Tuning a nanobody against the RQC P-site tRNA stabilizing factor

The target is the RQC P-site tRNA stabilizing factor from the Terrabacteria group, or possibly one domain of it.

Target sequence: MRIDKYLKVSRLVKRRTLAKEVCEHGHVIVNGKVVKPGHEVNVGDELELQLPSGVRRVVIEKIAENVPAKAAAELYREV

Starting nanobody: QVQLVETGGGLVQPGGSLRLSCTASGFTIEDYAMNWVRQAPGKGLEWLSSIINPWATTTYADSVKGRFTISRDNAKNTLYLQMNSLQPDDTAVYFCARLNFAGSISPDGYWGQGTQVTVSS

The site on the target spans H25 in a helix, strand residues I29, E46, L47, E48, Q50, R57 and V58, and loop residues G26, H27, N31 to V34, and V79. Numbering is sequential along each chain and follows no antibody scheme. All structures and outcomes here are computed, and none has been confirmed by experiment.

At the start, the binder's CDR1 lies along target G32 to V34, CDR2 meets H25, I29 and Q50, and CDR3 reaches the strands around E46, E48 and R57. Each candidate is compared with the reference, the best design so far, and every change is made in the binder.

Binder I52, in CDR2, rests against target I29 and Q50. What does shortening it with I52→V do? The change is predicted to be neutral and is not kept. Valine holds on to I29 but lets go of Q50, which suggests that the Q50 contact adds little.

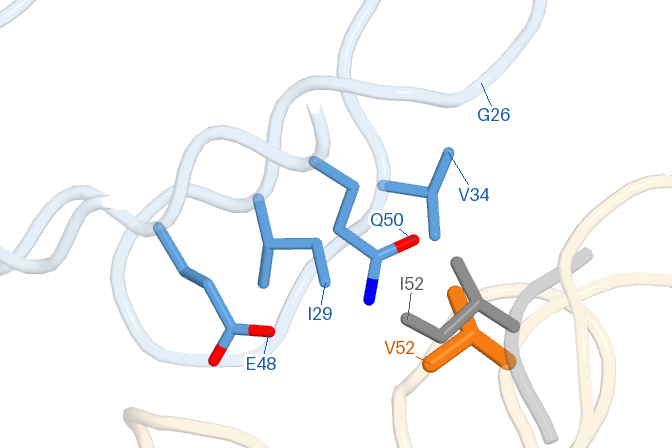
I52→V, with the old side chain in gray, the new one in orange, and target residues including I29 and Q50 in blue. Only one of the repeated predictions is pictured each time, with dashes for its possible hydrogen bonds; the text goes by what most predictions agree on, which may be fewer bonds.

In CDR3, binder G103 only grazes target R57. How does G103→R fare? This candidate ranks lower. The arginine cannot be placed reliably, so contacts offer no explanation, though crowding or repulsion from R57 is plausible.

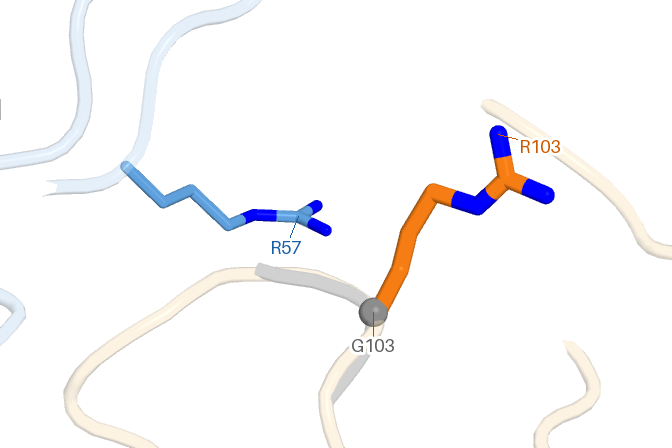
G103→R beside target R57.

Can the isomer leucine, through I52→L, stand in for isoleucine against target I29 and Q50? The candidate is predicted to bind more weakly. Its modelled arrangement is uncertain, but since valine is tolerated, the position may prefer a side chain that branches at the beta carbon, next to the backbone.

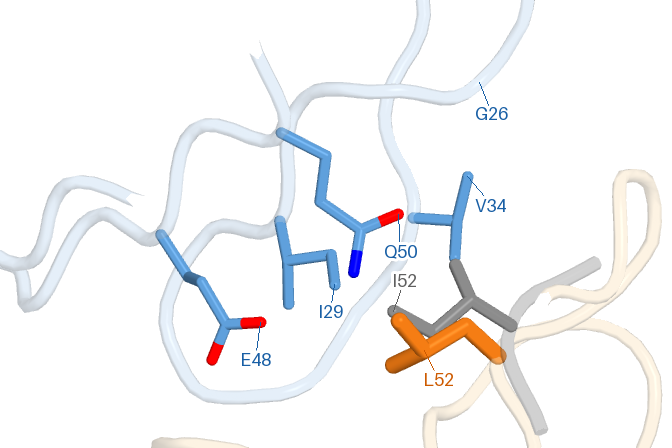
I52→L near target I29, E48 and Q50.

Binder N53, in CDR2, brushes target G26 and V34. Does the smaller side chain of N53→S make a difference? The ranking hardly moves, and asparagine stays. Serine settles against V34, apparently to little effect.

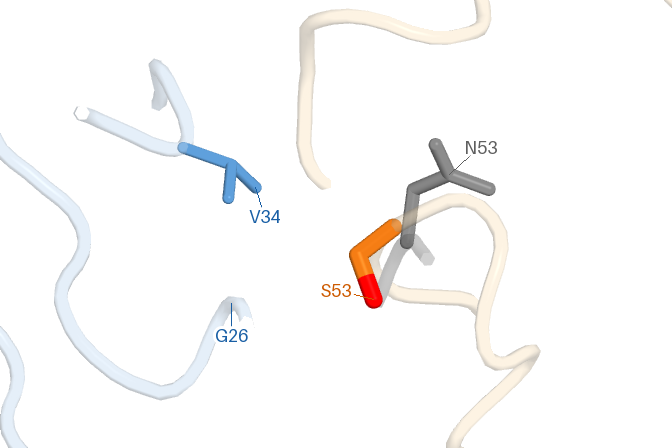
N53→S with target G26 and V34.

Binder Y32, in CDR1, lies against target G32 and K33. What follows when Y32→W enlarges the ring? The candidate ranks higher and becomes the reference. Tryptophan touches the same residues, so its broader face may simply cover this loop better, particularly where glycine leaves the backbone exposed.

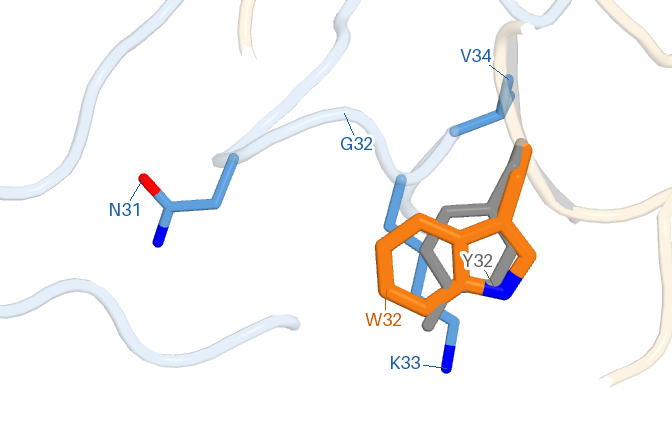
Y32→W along target N31, G32, K33 and V34.

Binder S104, in CDR3, makes only glancing contact with target R57. Does removing its side chain with S104→G matter? The change is predicted to be deleterious. Glycine has no consistent contact with the target, and its flexibility may loosen the binder's loop.

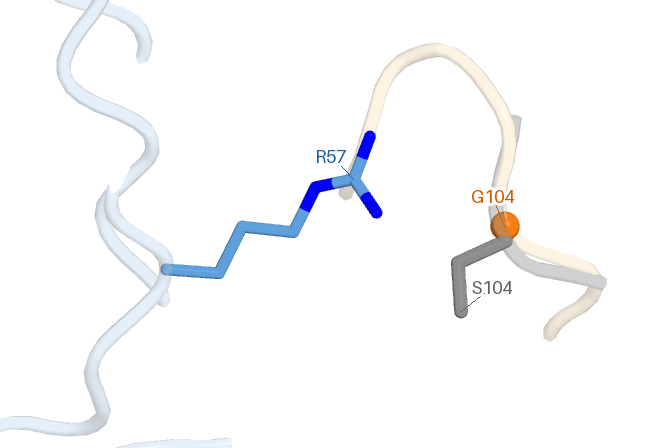
S104→G near target R57.

Binder A102, also in CDR3, hydrogen-bonds through its backbone to target E48 and R57. What does A102→T bring? This candidate is predicted to bind more tightly, and T102 joins W32 in the reference. The backbone bonds persist, while threonine adds a hydrogen bond to E48 and packs against it. Its hydroxyl and methyl groups probably suit the glutamate's charged tip and nonpolar stem.

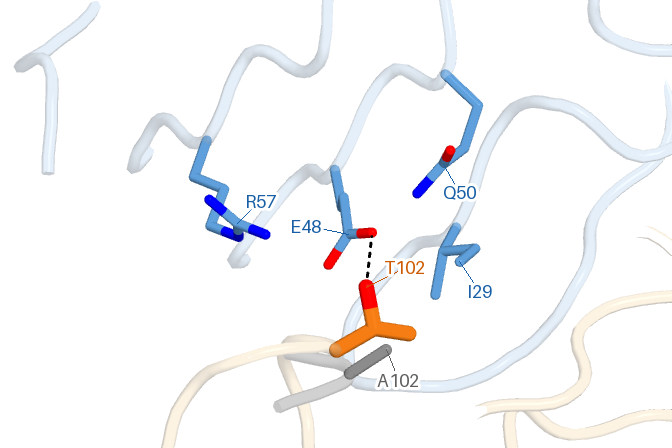
A102→T among target I29, E48, Q50 and R57.

In this reference, binder N53 hydrogen-bonds to the backbone of target G26. What happens with N53→G? The candidate ranks about level and is not adopted. Glycine just skims target V34, and binder I52 loses touch with target Q50, so the lost contacts appear dispensable or are offset.

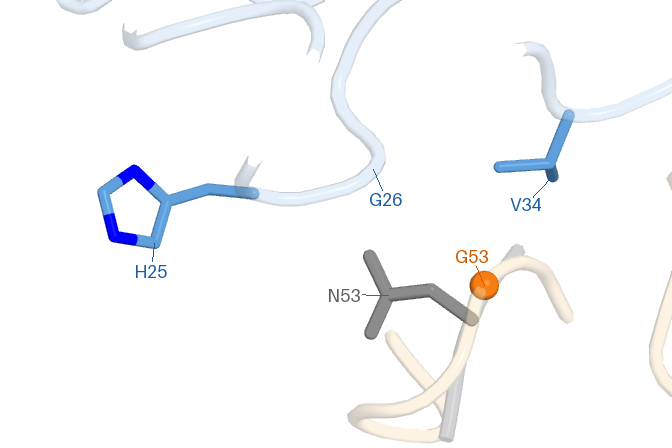
N53→G with target H25, G26 and V34.

Binder F101, in CDR3, nestles among target E46, E48, R57 and V79. How does the flexible chain of F101→M compare with the ring? It ranks lower. Methionine keeps all but E48, and binder W55 stops packing against target H25. A flat, rigid ring probably fills this surface better.

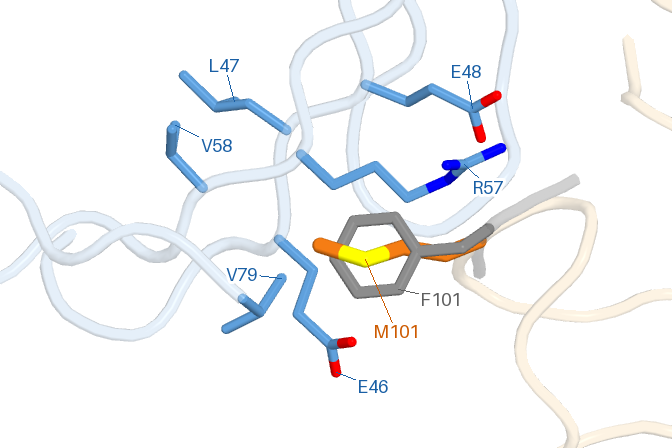
F101→M amid target E46, E48, R57 and V79.

Binder I52 still meets target I29 and Q50, while binder S104 now has no stable partner. What if I52→V and S104→R come together? The pair is predicted to be beneficial, and both enter the reference. Valine touches only I29, arginine lies against target R57 despite their like charges, and binder W55 gains a hydrogen bond to the backbone of target H25. Arginines can stack their flat ends, and valine's earlier neutrality hints at a role for R104, but neither change is tested alone in this background.

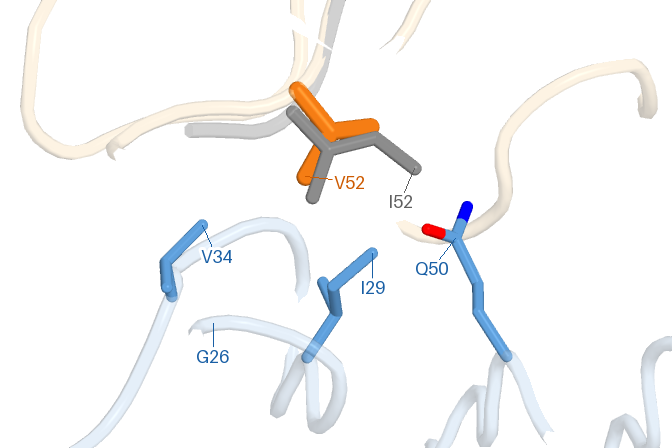
I52→V near target G26, I29, V34 and Q50.

Binder T102 bonds to and presses against target E48, with its backbone also holding R57. What is the effect of removing its methyl group through T102→S? Predicted binding weakens. Serine retains the hydrogen bonds but not the packing, which suggests that the methyl matters. Binder F101 also parts from E48, and binder W55 loses its bond to target H25 and its contact with G26.

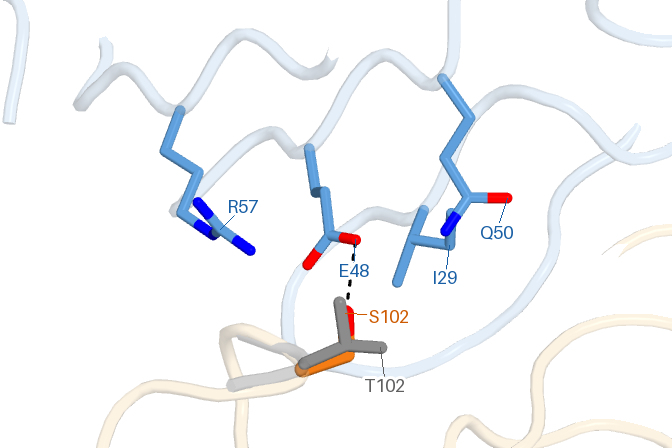
T102→S beside target E48 and R57.

Given that threonine sits against the acidic target E48, how does a positive charge, T102→R, perform? The candidate ranks far lower. Arginine forms a salt bridge with E48 but gives up the backbone bond and packing there, while binder W55 and R104 lose packing on target G26 and R57, respectively. The long side chain probably disrupts a close fit.

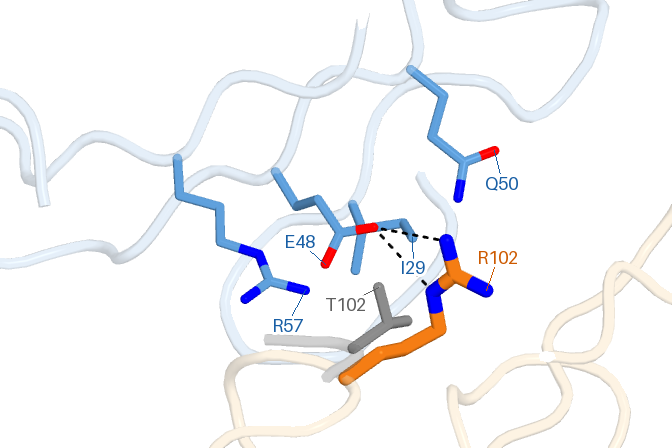
T102→R with target E48, Q50 and R57.

Binder F101 now touches target L47 as well as E46, E48, R57 and V79. What does F101→M do in this setting? Again it is predicted to be deleterious. Methionine misses L47 and E48, and smaller shifts occur around binder N53, W55 and R104. The repeated result supports a preference for the ring.

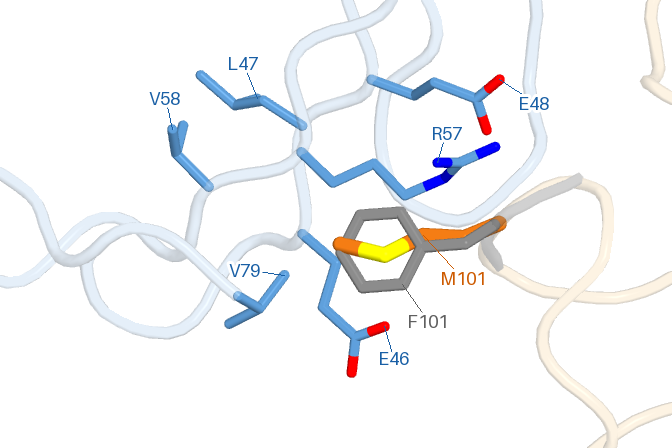
F101→M among target E46, L47, E48, R57 and V79.

Asparagine, like threonine, can donate a hydrogen bond to target E48. Where does T102→N land? It is predicted to bind far more weakly. The same local contacts remain, while binder N53 gains a bond to target G26 and binder W55 loses its packing there. These contacts do not explain so large a drop, though threonine's compact shape may fit better.

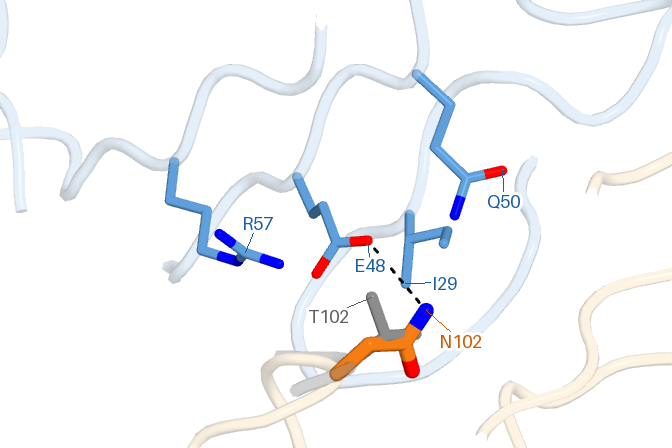
T102→N near target I29, E48 and R57.

Binder W32 covers target G32 and K33, and binder V52 touches target I29. How do W32→Y and V52→L fare together? They rank far lower. Tyrosine keeps the same partners, and leucine reaches Q50 as well as I29. The loss cannot be divided between them, though it agrees with the earlier comparisons at both positions.

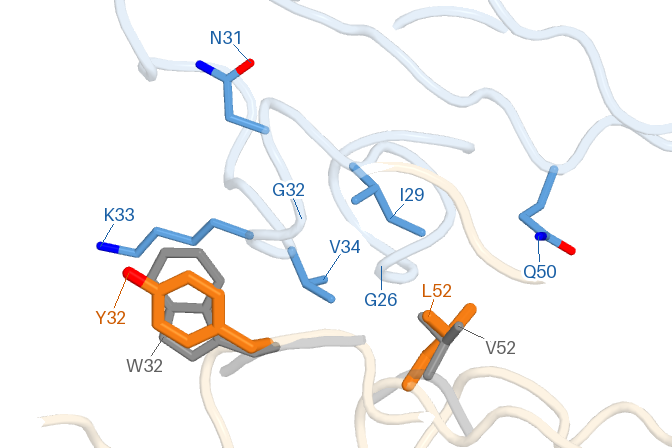
W32→Y and V52→L with target I29, G32, K33 and Q50.

Binder L99, in CDR3, is at the edge of contact with target G32. What comes of a larger residue, L99→Y? Weaker binding is predicted. Tyrosine still only grazes G32, while binder R104 gains a bond to the backbone of target V79 and binder F101 leaves target L47. The cause is unclear, but the extra bulk may disturb CDR3.

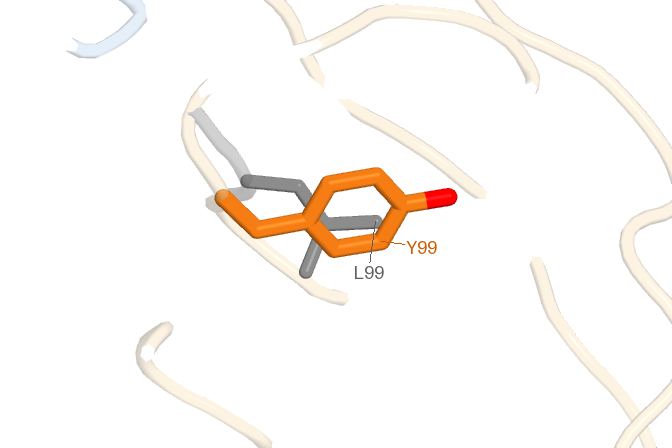
L99→Y, with no target residue near enough to be drawn.

Binder D31, in CDR1, pairs backbone to backbone with target V34. Does swapping its side chain through D31→F register? The candidate ranks lower. The bond survives, so the contacts give no reason, but a hydrophobic ring without a packing partner may be poorly placed here.

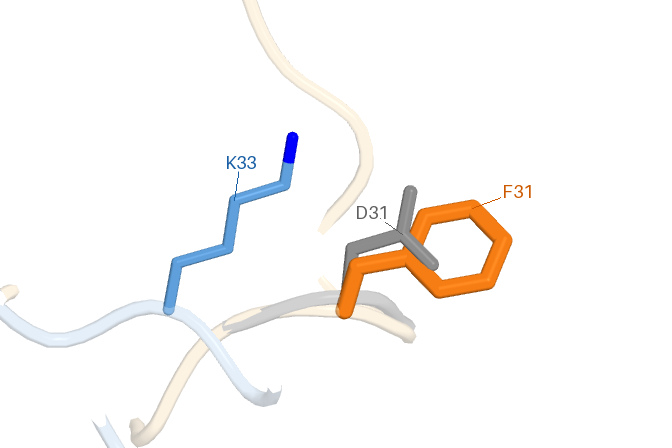
D31→F beside target K33.

With V52 and R104 in place, binder N53 lightly touches target G26 and V34. What does N53→G do now? It ranks higher and is carried forward. Glycine's own contacts remain faint, but binder R104 gains a hydrogen bond to the backbone of target V79. Meanwhile binder W55 loses packing on target H25 and G26, and binder F101 on target L47. These mixed shifts do not settle the cause, although glycine may let the loops seat differently in this background.

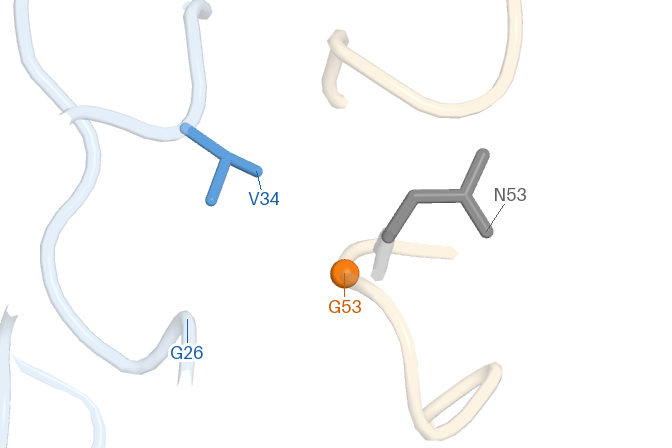
N53→G near target G26 and V34.

That candidate is the best overall. It carries Y32→W, I52→V, N53→G, A102→T and S104→R, ranks far higher than the start, and has a confidently predicted interface.

Final nanobody: QVQLVETGGGLVQPGGSLRLSCTASGFTIEDWAMNWVRQAPGKGLEWLSSIVGPWATTTYADSVKGRFTISRDNAKNTLYLQMNSLQPDDTAVYFCARLNFTGRISPDGYWGQGTQVTVSS

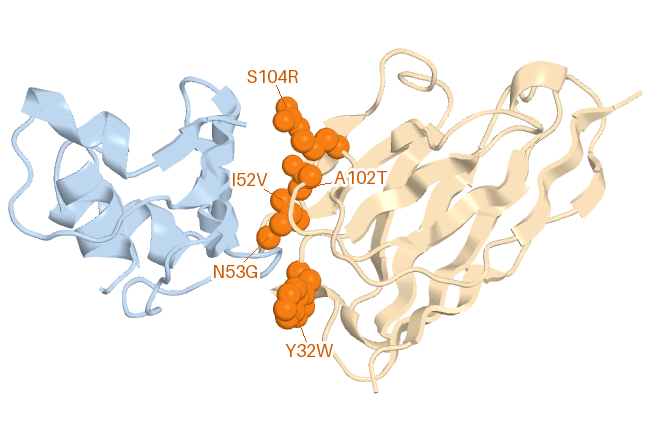
The final complex, with the target in pale blue, the binder in pale orange and side chains that differ from the start as orange spheres.

The predictions favor a binder that combines backbone hydrogen bonds with closely fitted side chains. Binder D31 bonds to target V34, binder A33 and N100 to target G32, and binder T102 to target E48 and R57. The side chains of binder N100 and W55 add bonds to target E46 and H25, respectively, though neither position is varied.

On the binder, the preferred side chains are a broad tryptophan at 32, a beta-branched valine or isoleucine at 52, an aromatic ring at 101 and a compact threonine at 102. Arginine at 104 is favored alongside V52, and glycine at 53 helps only once that pair is present. The predictions argue against leucine at 52, methionine at 101, phenylalanine at 31, tyrosine at 99, arginine at 103 and glycine at 104. Position 102 looks especially demanding: serine falls short, and asparagine and arginine fall far short, even when the latter pairs with the target's charge.